The target is a bacterial molybdopterin synthase sulfur carrier subunit: MKIFLKYFSIYRDRFQKEEATRDYPSASSIKEIFLSHFQEGEDVEKFLKYTRFAVNAEFVPIETILNEGDELVFIPPVSGG

The starting binder is an antibody Fv: VH: QVQLQQSGAELVKPGASVKISCKASGVTFPYFYMNWVKQRPGKGLEWIGQISTYSGSTNYNGKFKGKATLTADKSSSTAYMQLSSLSSEDSAVYFCARSRHLGLGTLFAYWGQGTSVTVSS VL: DIQMTQTTSSLSASLGDRVTISCRASQDISKELNWYQQKPDGTVKLLIYYASRLYSGVPSRFSGSGSGTDYSLTISNLEQEDIATYFCQQTLDLPWTFGGGTKLEIK

The predicted pose of the binder on its target:
Amino acid sequence: MKIFLKYFSIYRDRFQKEEATRDYPSASSIKEIFLSHFQEGEDVEKFLKYTRFAVNAEFVPIETILNEGDELVFIPPVSGG
Amino acid sequence: QVQLQQSGAELVKPGASVKISCKASGVTFPYFYMNWVKQRPGKGLEWIGQISTYSGSTNYNGKFKGKATLTADKSSSTAYMQLSSLSSEDSAVYFCARSRHLGLGTLFAYWGQGTSVTVSS
Amino acid sequence: DIQMTQTTSSLSASLGDRVTISCRASQDISKELNWYQQKPDGTVKLLIYYASRLYSGVPSRFSGSGSGTDYSLTISNLEQEDIATYFCQQTLDLPWTFGGGTKLEIK
């Protein structure tokens, strides 16, 4: 399953890319995809608490199951500046 | 420190099945993708497939569909690979590898020690 | 499938040397290229990702370069612990594929 990813603000800086295409197992949830970005030992709880997610330009819960070709956006907790 | 401990070497007869395990320890969050990789002597590495240790969702290299079956037990942080209908071409070392999936690529950041499978004629 | 080719199957070099290992993709892989080290005991470690990014904890004598279809791993100031087989891997498209490996020996 191919997913199109968009990275803004802190996520663009952290992952050093604005957009990417990544392959995941079919029926992967946003939570699995998001957590797969992080290294072991990182404090992911703060990112989980404050990040919102959009699929195909609509806000969705983190447990949402994705389909082939979906566009997933990680929406950061702070947009000031 | 993340460590991936694989089950021990297997000597099996043609036509049999084998199930090898990969236990993760030292993890700080329980959700990750585990990959399986085949290495035959004098041959390179082949990606077999991946499994989410959270949902059990899988993705296979088409070459290994019907040969490999990936499962996971999230309560024990253990991934499994079953190889069926074994033949001499299945004799190899099999690795598990935990991946990160970034905008810059898919990285196999942690590897198990490998499990040798020998199919005797 | 994207084929990854390492034309040199083995190299011999001396301690302190600079060695370059080549990897070629059958199509443009947009720098989605990793390098792995497999020690003689079978232990595998990630060295480089995205063609040139050094993974955490990897000595700075390792470096990667390349774009498009042509990539390389450079090891400067060779040490005894660098005896290993080195594999490239593309991660642009499934199935993710590896090069055939380059075995490095020290004289």

The site covers the target's strand and loop from Arg22 to Ser28, the helix and loop from Lys31 to Glu40, and a patch around Tyr7, Phe15 and Lys17. Binder residues are marked VH or VL and numbered sequentially along each chain; unmarked residues belong to the target. Every structure and every effect of a swap described here is computed, not measured.

The first design puts tyrosine in place of VL Trp96, which only grazes Asp23. The likely effect is that binding gets neither stronger nor weaker. Tyrosine is just as distant, and a new backbone hydrogen bond from VL Thr91 to Arg22 brings no evident benefit. The starting design remains the running best.

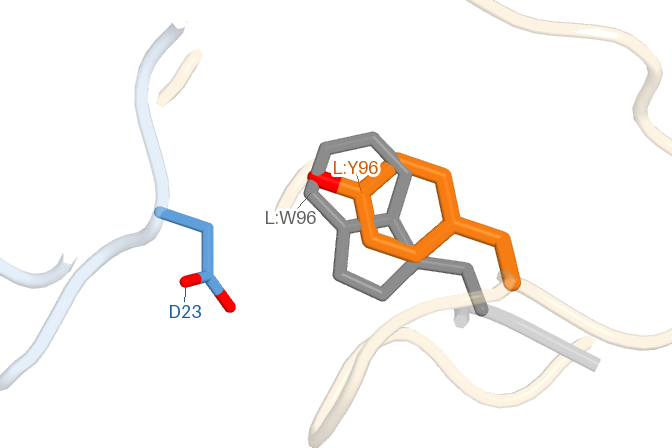
Tyrosine in place of VL Trp96 near Asp23, with the old side chain gray, the new one orange and the target blue. In every panel, a dashed line is a polar contact in that particular model; some don't hold up in repeat predictions, and the text doesn't count them.

Next come phenylalanine in place of VH Gly103, proline in place of VL Glu32 and valine in place of VL Leu94. The old residues make, respectively, a backbone hydrogen bond to Tyr7, a salt bridge with Arg22 and a contact with Asp23. This form is predicted to grip the target far less tightly. No reliable bound structure emerges, so crowding and the missing salt bridge are only possible causes.

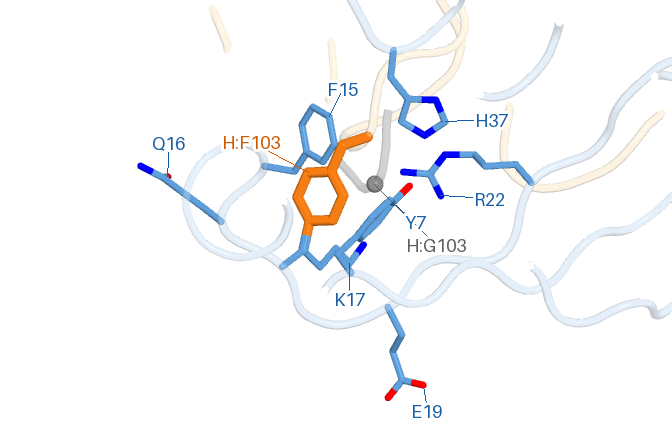
Phenylalanine in place of VH Gly103, with Tyr7, Phe15 and Lys17.

Another design pairs asparagine in place of VH Gly103 with lysine in place of VH Thr28, which hydrogen-bonds to Glu40 and Gly41. The pair likely disfavors complex formation strongly. Again the binder cannot be placed with confidence, and either swap could be responsible.

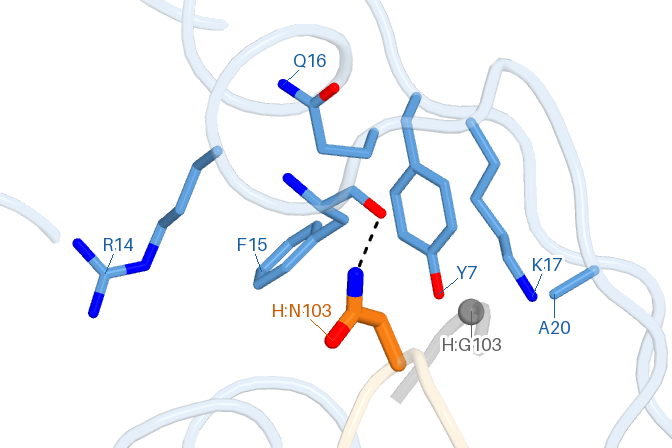
Asparagine in place of VH Gly103, with Tyr7, Phe15 and Lys17.

Glutamate in place of VH Gly103 changes only that partner of Tyr7. The predicted affinity falls sharply, leaving no dependable model of the complex. One swap suffices here, suggesting that this part of CDR-H3 lies too close to the target for a sizable side chain.

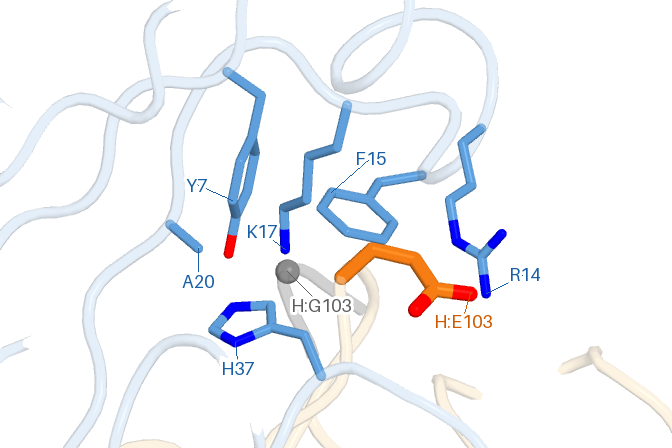
Glutamate in place of VH Gly103, with Tyr7, Phe15 and Lys17.

Next door, threonine goes in place of VH Leu102, which rests against Phe15 and His37. The modelled association seems to improve, making this the running best. Threonine keeps both contacts, and its backbone hydrogen-bonds to Arg22. The backbones of VH His101 and VH Gly103 gain bonds to Tyr24 and Lys17, and VH Leu104 reaches Phe15. The smaller side chain probably lets the loop settle closer.

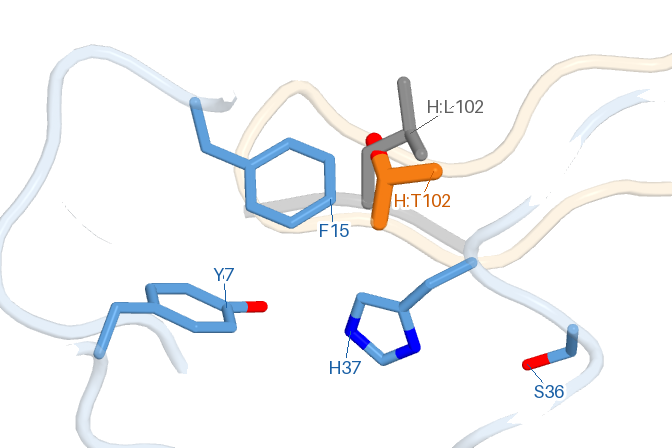
Threonine in place of VH Leu102, with Phe15 and His37.

Arginine in place of that VH Thr102 comes with glycine in place of VH Tyr54, which lies against Glu32. Predicted binding strength seems lower than for the running best. Arginine keeps the Arg22 bond and the His37 contact, but the loop loses Phe15, while glycine hardly reaches Glu32. Either added bulk in CDR-H3 or the missing ring could explain the decline.

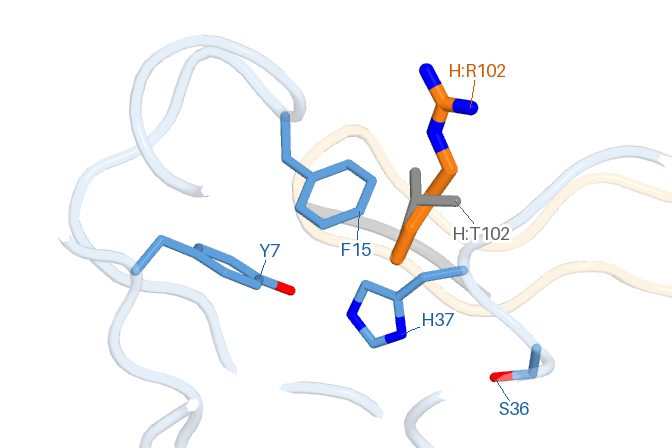
Arginine in place of VH Thr102, with Phe15 and His37.

The next design has alanine in place of VH Gly103, now bonded to Tyr7 and Lys17, and methionine in place of VH Tyr33, which contacts Tyr24, Pro25, Glu32 and Ser36 and hydrogen-bonds to Ser28. The likely effect is no real change in binding, so neither is kept. Methionine retains only Tyr24 and Pro25. Alanine nestles against Tyr7, Phe15 and Lys17, though VH Thr102 loses its packing. A methyl group apparently fits where larger groups may not.

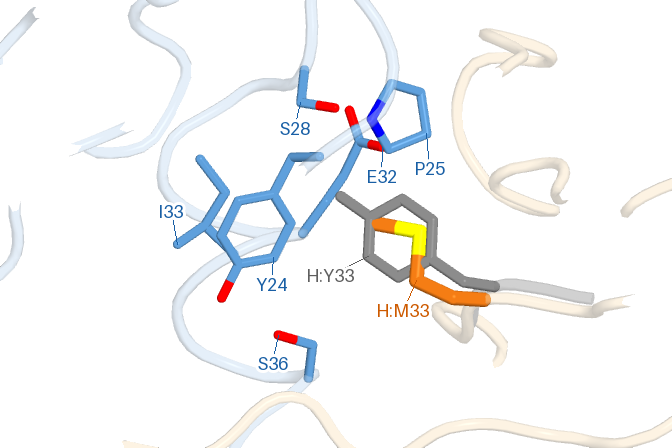
Methionine in place of VH Tyr33, with Tyr24, Pro25, Ser28, Glu32 and Ser36.

Phenylalanine in place of the same VH Tyr33 is joined by glutamate in place of VH Ala109, which has no lasting target contact. This form is expected to grip more tightly and becomes the running best. The ring keeps its four packing partners without the Ser28 bond, so the hydroxyl appears dispensable. Glutamate merely brushes Gln39. These contacts do not explain the gain or show which swap supplies it.

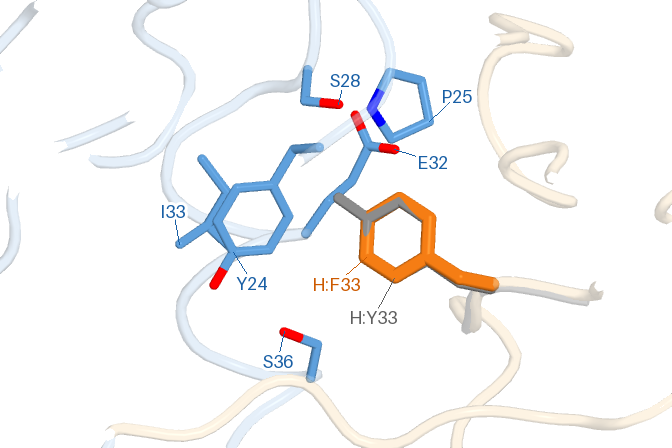
Phenylalanine in place of VH Tyr33, with Tyr24, Pro25, Ser28, Glu32 and Ser36.

Tyrosine then goes in place of VH Phe29, which leans on Val44. This likely leaves complex formation unaffected, and the running best stands. Tyrosine keeps Val44 and adds a hydrogen bond to Glu45, but such a bond may do little more than replace one to water.

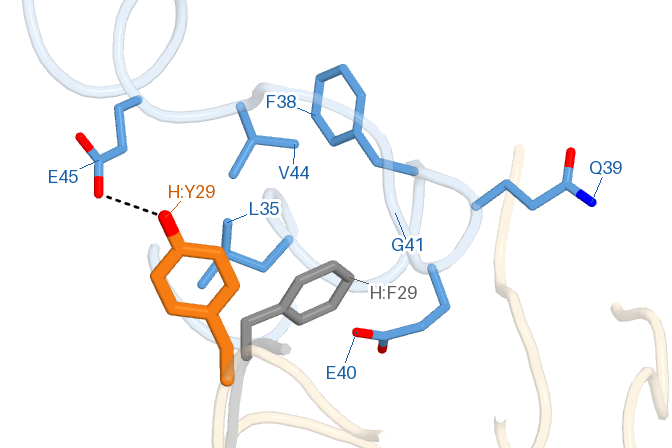
Tyrosine in place of VH Phe29, with Val44 and Glu45.

Now tyrosine in place of VH Ser55, at the fringe of Glu32, accompanies lysine in place of VH Arg100, which lies along His37, Phe38 and Gln39. The computed affinity falls. Tyrosine reaches Ser29 and Glu32, but VH Tyr54 loses Glu32 and lysine loses Gln39. The new ring may displace its neighbor, or lysine may lack the breadth of arginine's flat tip.

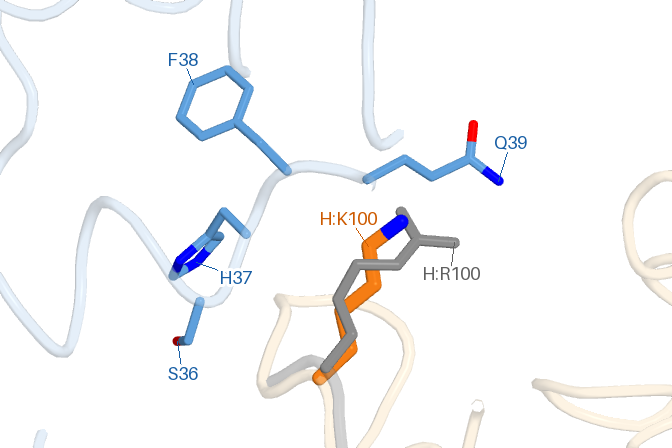
Lysine in place of VH Arg100, with His37, Phe38 and Gln39.

Isoleucine in place of VH Phe33 alters the residue spanning Tyr24, Pro25, Glu32 and Ser36. The predicted association seems to hold, and the swap is not adopted. Like methionine, isoleucine touches only Tyr24 and Pro25, suggesting that hydrophobic cover of this pair is the position's main job.

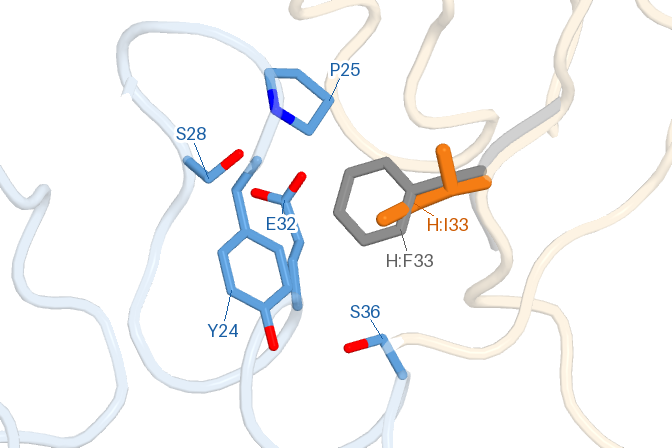
Isoleucine in place of VH Phe33, with Tyr24, Pro25, Glu32 and Ser36.

Tyrosine in place of VH Phe29, beside Val44, returns with valine in place of VH Thr53, which makes no stable contact, and glycine in place of VH Ser57, which hydrogen-bonds to the Ser26 backbone. Modelled binding strength seems higher than for the running best, and all three carry forward. Tyrosine bonds to Glu45 and valine stays off the target. Glycine gives up serine's bond, but the VH Thr58 backbone now bonds to Ser26, and VH Ser52 meets Pro25. Since tyrosine alone was neutral, a closer approach of CDR-H2 is a plausible cause, though no single swap can be credited.

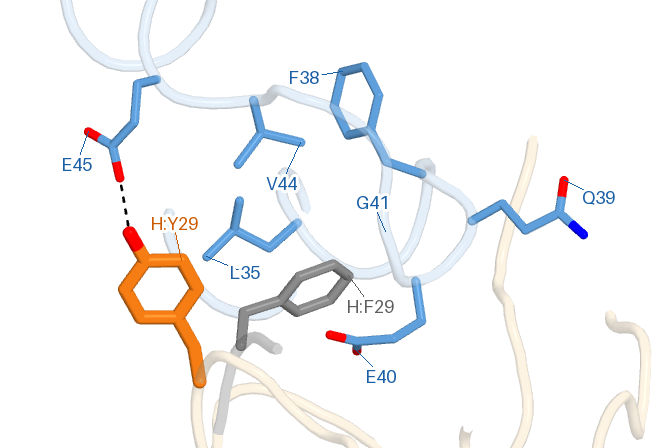
Tyrosine in place of VH Phe29, with Val44 and Glu45.

The following design has histidine in place of VH Asn59, which bonds to the Tyr24 backbone, and phenylalanine in place of VL Tyr50, which skims Lys17. The likely effect is unchanged binding, so the running best stays. Histidine trades the bond for packing against Asp23, Tyr24 and Pro25, perhaps an even exchange. Phenylalanine remains peripheral.

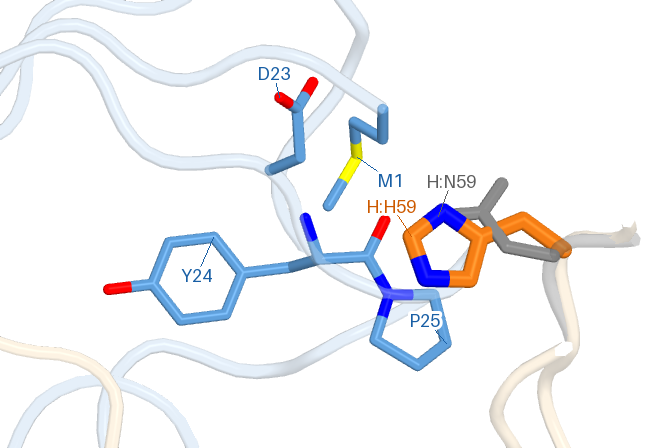
Histidine in place of VH Asn59, with Asp23, Tyr24 and Pro25.

Aspartate in place of VL Glu32, the salt-bridge partner of Arg22, comes with threonine in place of VH Ile51, which scarcely meets Pro25. This form is predicted to grip just as tightly and is not kept. Threonine stays marginal, and the shorter acid still pairs with Arg22, suggesting that charge matters more than length here.

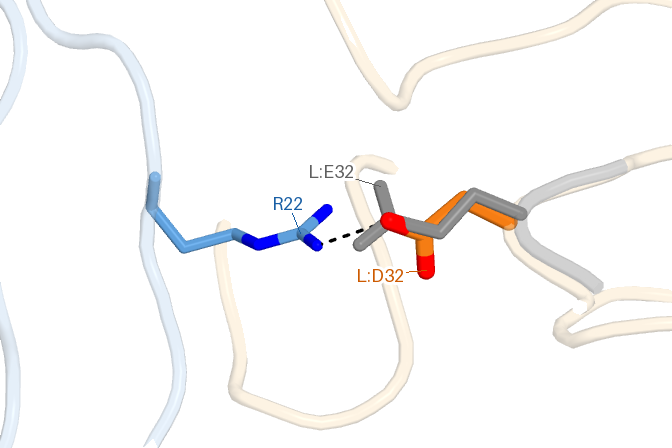
Aspartate in place of VL Glu32, with Arg22.

Another design combines serine in place of VH Gly57, close to Pro25 and Ser26; glutamine in place of VH Arg100, along His37 to Gln39; and methionine in place of VL Leu94, against Asp23. The trio likely disfavors complex formation. Methionine keeps Asp23. Serine regains its Ser26 bond, but the VH Thr58 backbone bonds vanish, and glutamine, like lysine, misses Gln39. Either loss could account for the result.

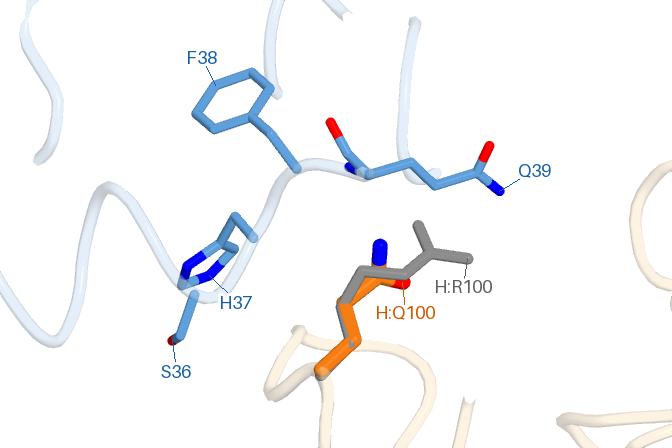
Glutamine in place of VH Arg100, with His37, Phe38 and Gln39.

Tyrosine in place of VH Thr58, whose backbone binds Ser26, is paired with glutamine in place of VL Tyr55, at the edge of Gln39. The expected affinity stays where it was, as does the running best. The Ser26 bonds survive, presumably because they need no particular side chain. Glutamine remains marginal, and a new bond from VH Glu109 to Gln39 adds no apparent strength.

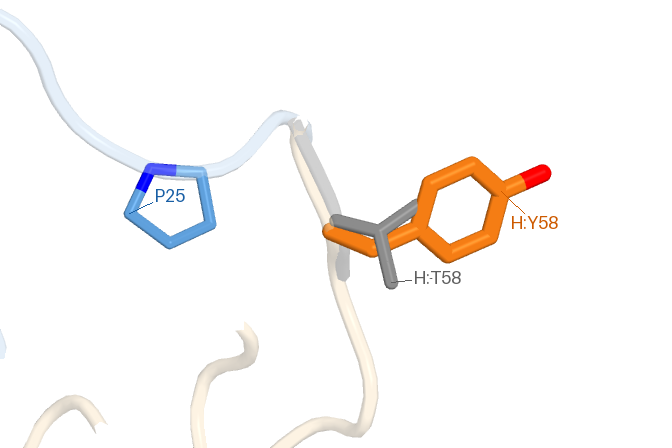
Tyrosine in place of VH Thr58, with Pro25.

Phenylalanine goes in place of VH Tyr31, which lies on Lys31, Glu32 and Leu35. The computed association seems to hold, and the tyrosine is retained. All three contacts persist, so the ring probably does the work without the hydroxyl.

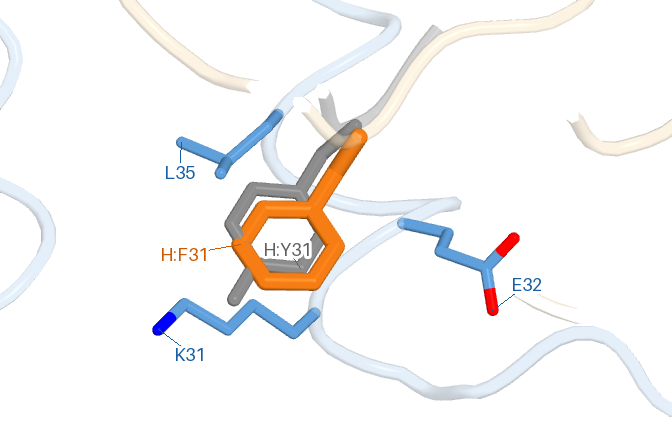
Phenylalanine in place of VH Tyr31, with Lys31, Glu32 and Leu35.

Proline in place of VH Gly105 comes with isoleucine in place of VH Thr106; both old residues lightly touch Arg22. Predicted binding strength seems far lower than for the running best. Isoleucine packs against Arg22, and the backbones of VH Gly103 and VH Leu104 bond to it, but VH Thr102 loses Phe15 and VH Leu104 loses Lys17. Proline's rigidity or isoleucine's bulk may draw the loop away from that patch.

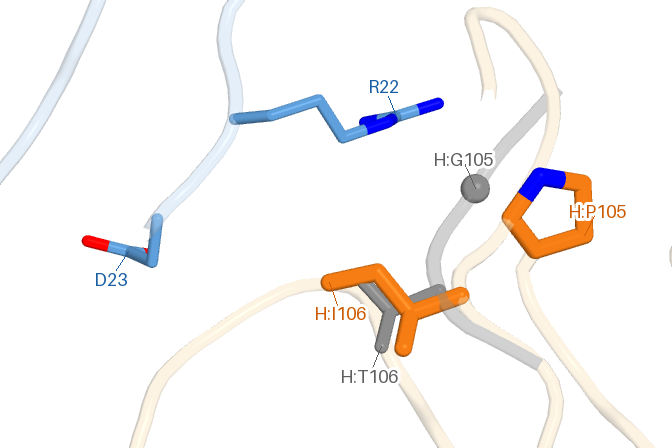
Proline in place of VH Gly105 and isoleucine in place of VH Thr106, with Arg22 and Asp23.

The best design overall carries VH Tyr29, VH Phe33, VH Val53, VH Gly57, VH Thr102 and VH Glu109, with VL unchanged. Its interface is modelled with confidence, and it is predicted to bind far more strongly than the starting Fv.

Its sequence is: VH: QVQLQQSGAELVKPGASVKISCKASGVTYPYFFMNWVKQRPGKGLEWIGQISVYSGGTNYNGKFKGKATLTADKSSSTAYMQLSSLSSEDSAVYFCARSRHTGLGTLFEYWGQGTSVTVSS VL: DIQMTQTTSSLSASLGDRVTISCRASQDISKELNWYQQKPDGTVKLLIYYASRLYSGVPSRFSGSGSGTDYSLTISNLEQEDIATYFCQQTLDLPWTFGGGTKLEIK

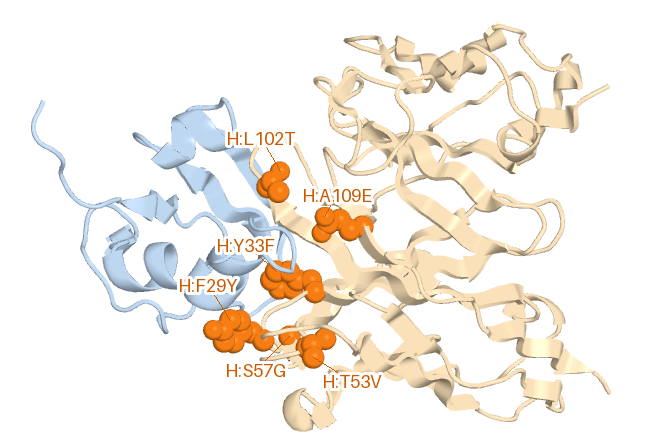
The final complex, with the target pale blue, the binder pale orange and the changed side chains as orange spheres.

Against this target, the predictions favor a close backbone fit. CDR-H3 carries much of the interface, with VH His101 bonding to Asp23, Ser36 and His37, a compact threonine at VH 102 beside Phe15, and glycine, or at most alanine, at VH 103 against Tyr7 and Lys17. In CDR-H2, the favored design has glycine at VH 57 and the VH 58 backbone bonded to Ser26.

Around these, the predictions favor a hydrophobic side chain at VH 33 over Tyr24 and Pro25, an aromatic ring at VH 31 on the helix, and arginine at VH 100 reaching Gln39. The best design also keeps an acid at VL 32 for Arg22, VL Asp93 for Lys2, and VH Thr28 and VH Arg98 for Glu40. The clearest thing to avoid is a sizable side chain at VH 103. Lengthening VH 102, stiffening or enlarging VH 105 and VH 106, and replacing VH Arg100 also look risky, though each appears only alongside other swaps. Extra hydrogen bonds at the rim offer little predicted gain by themselves.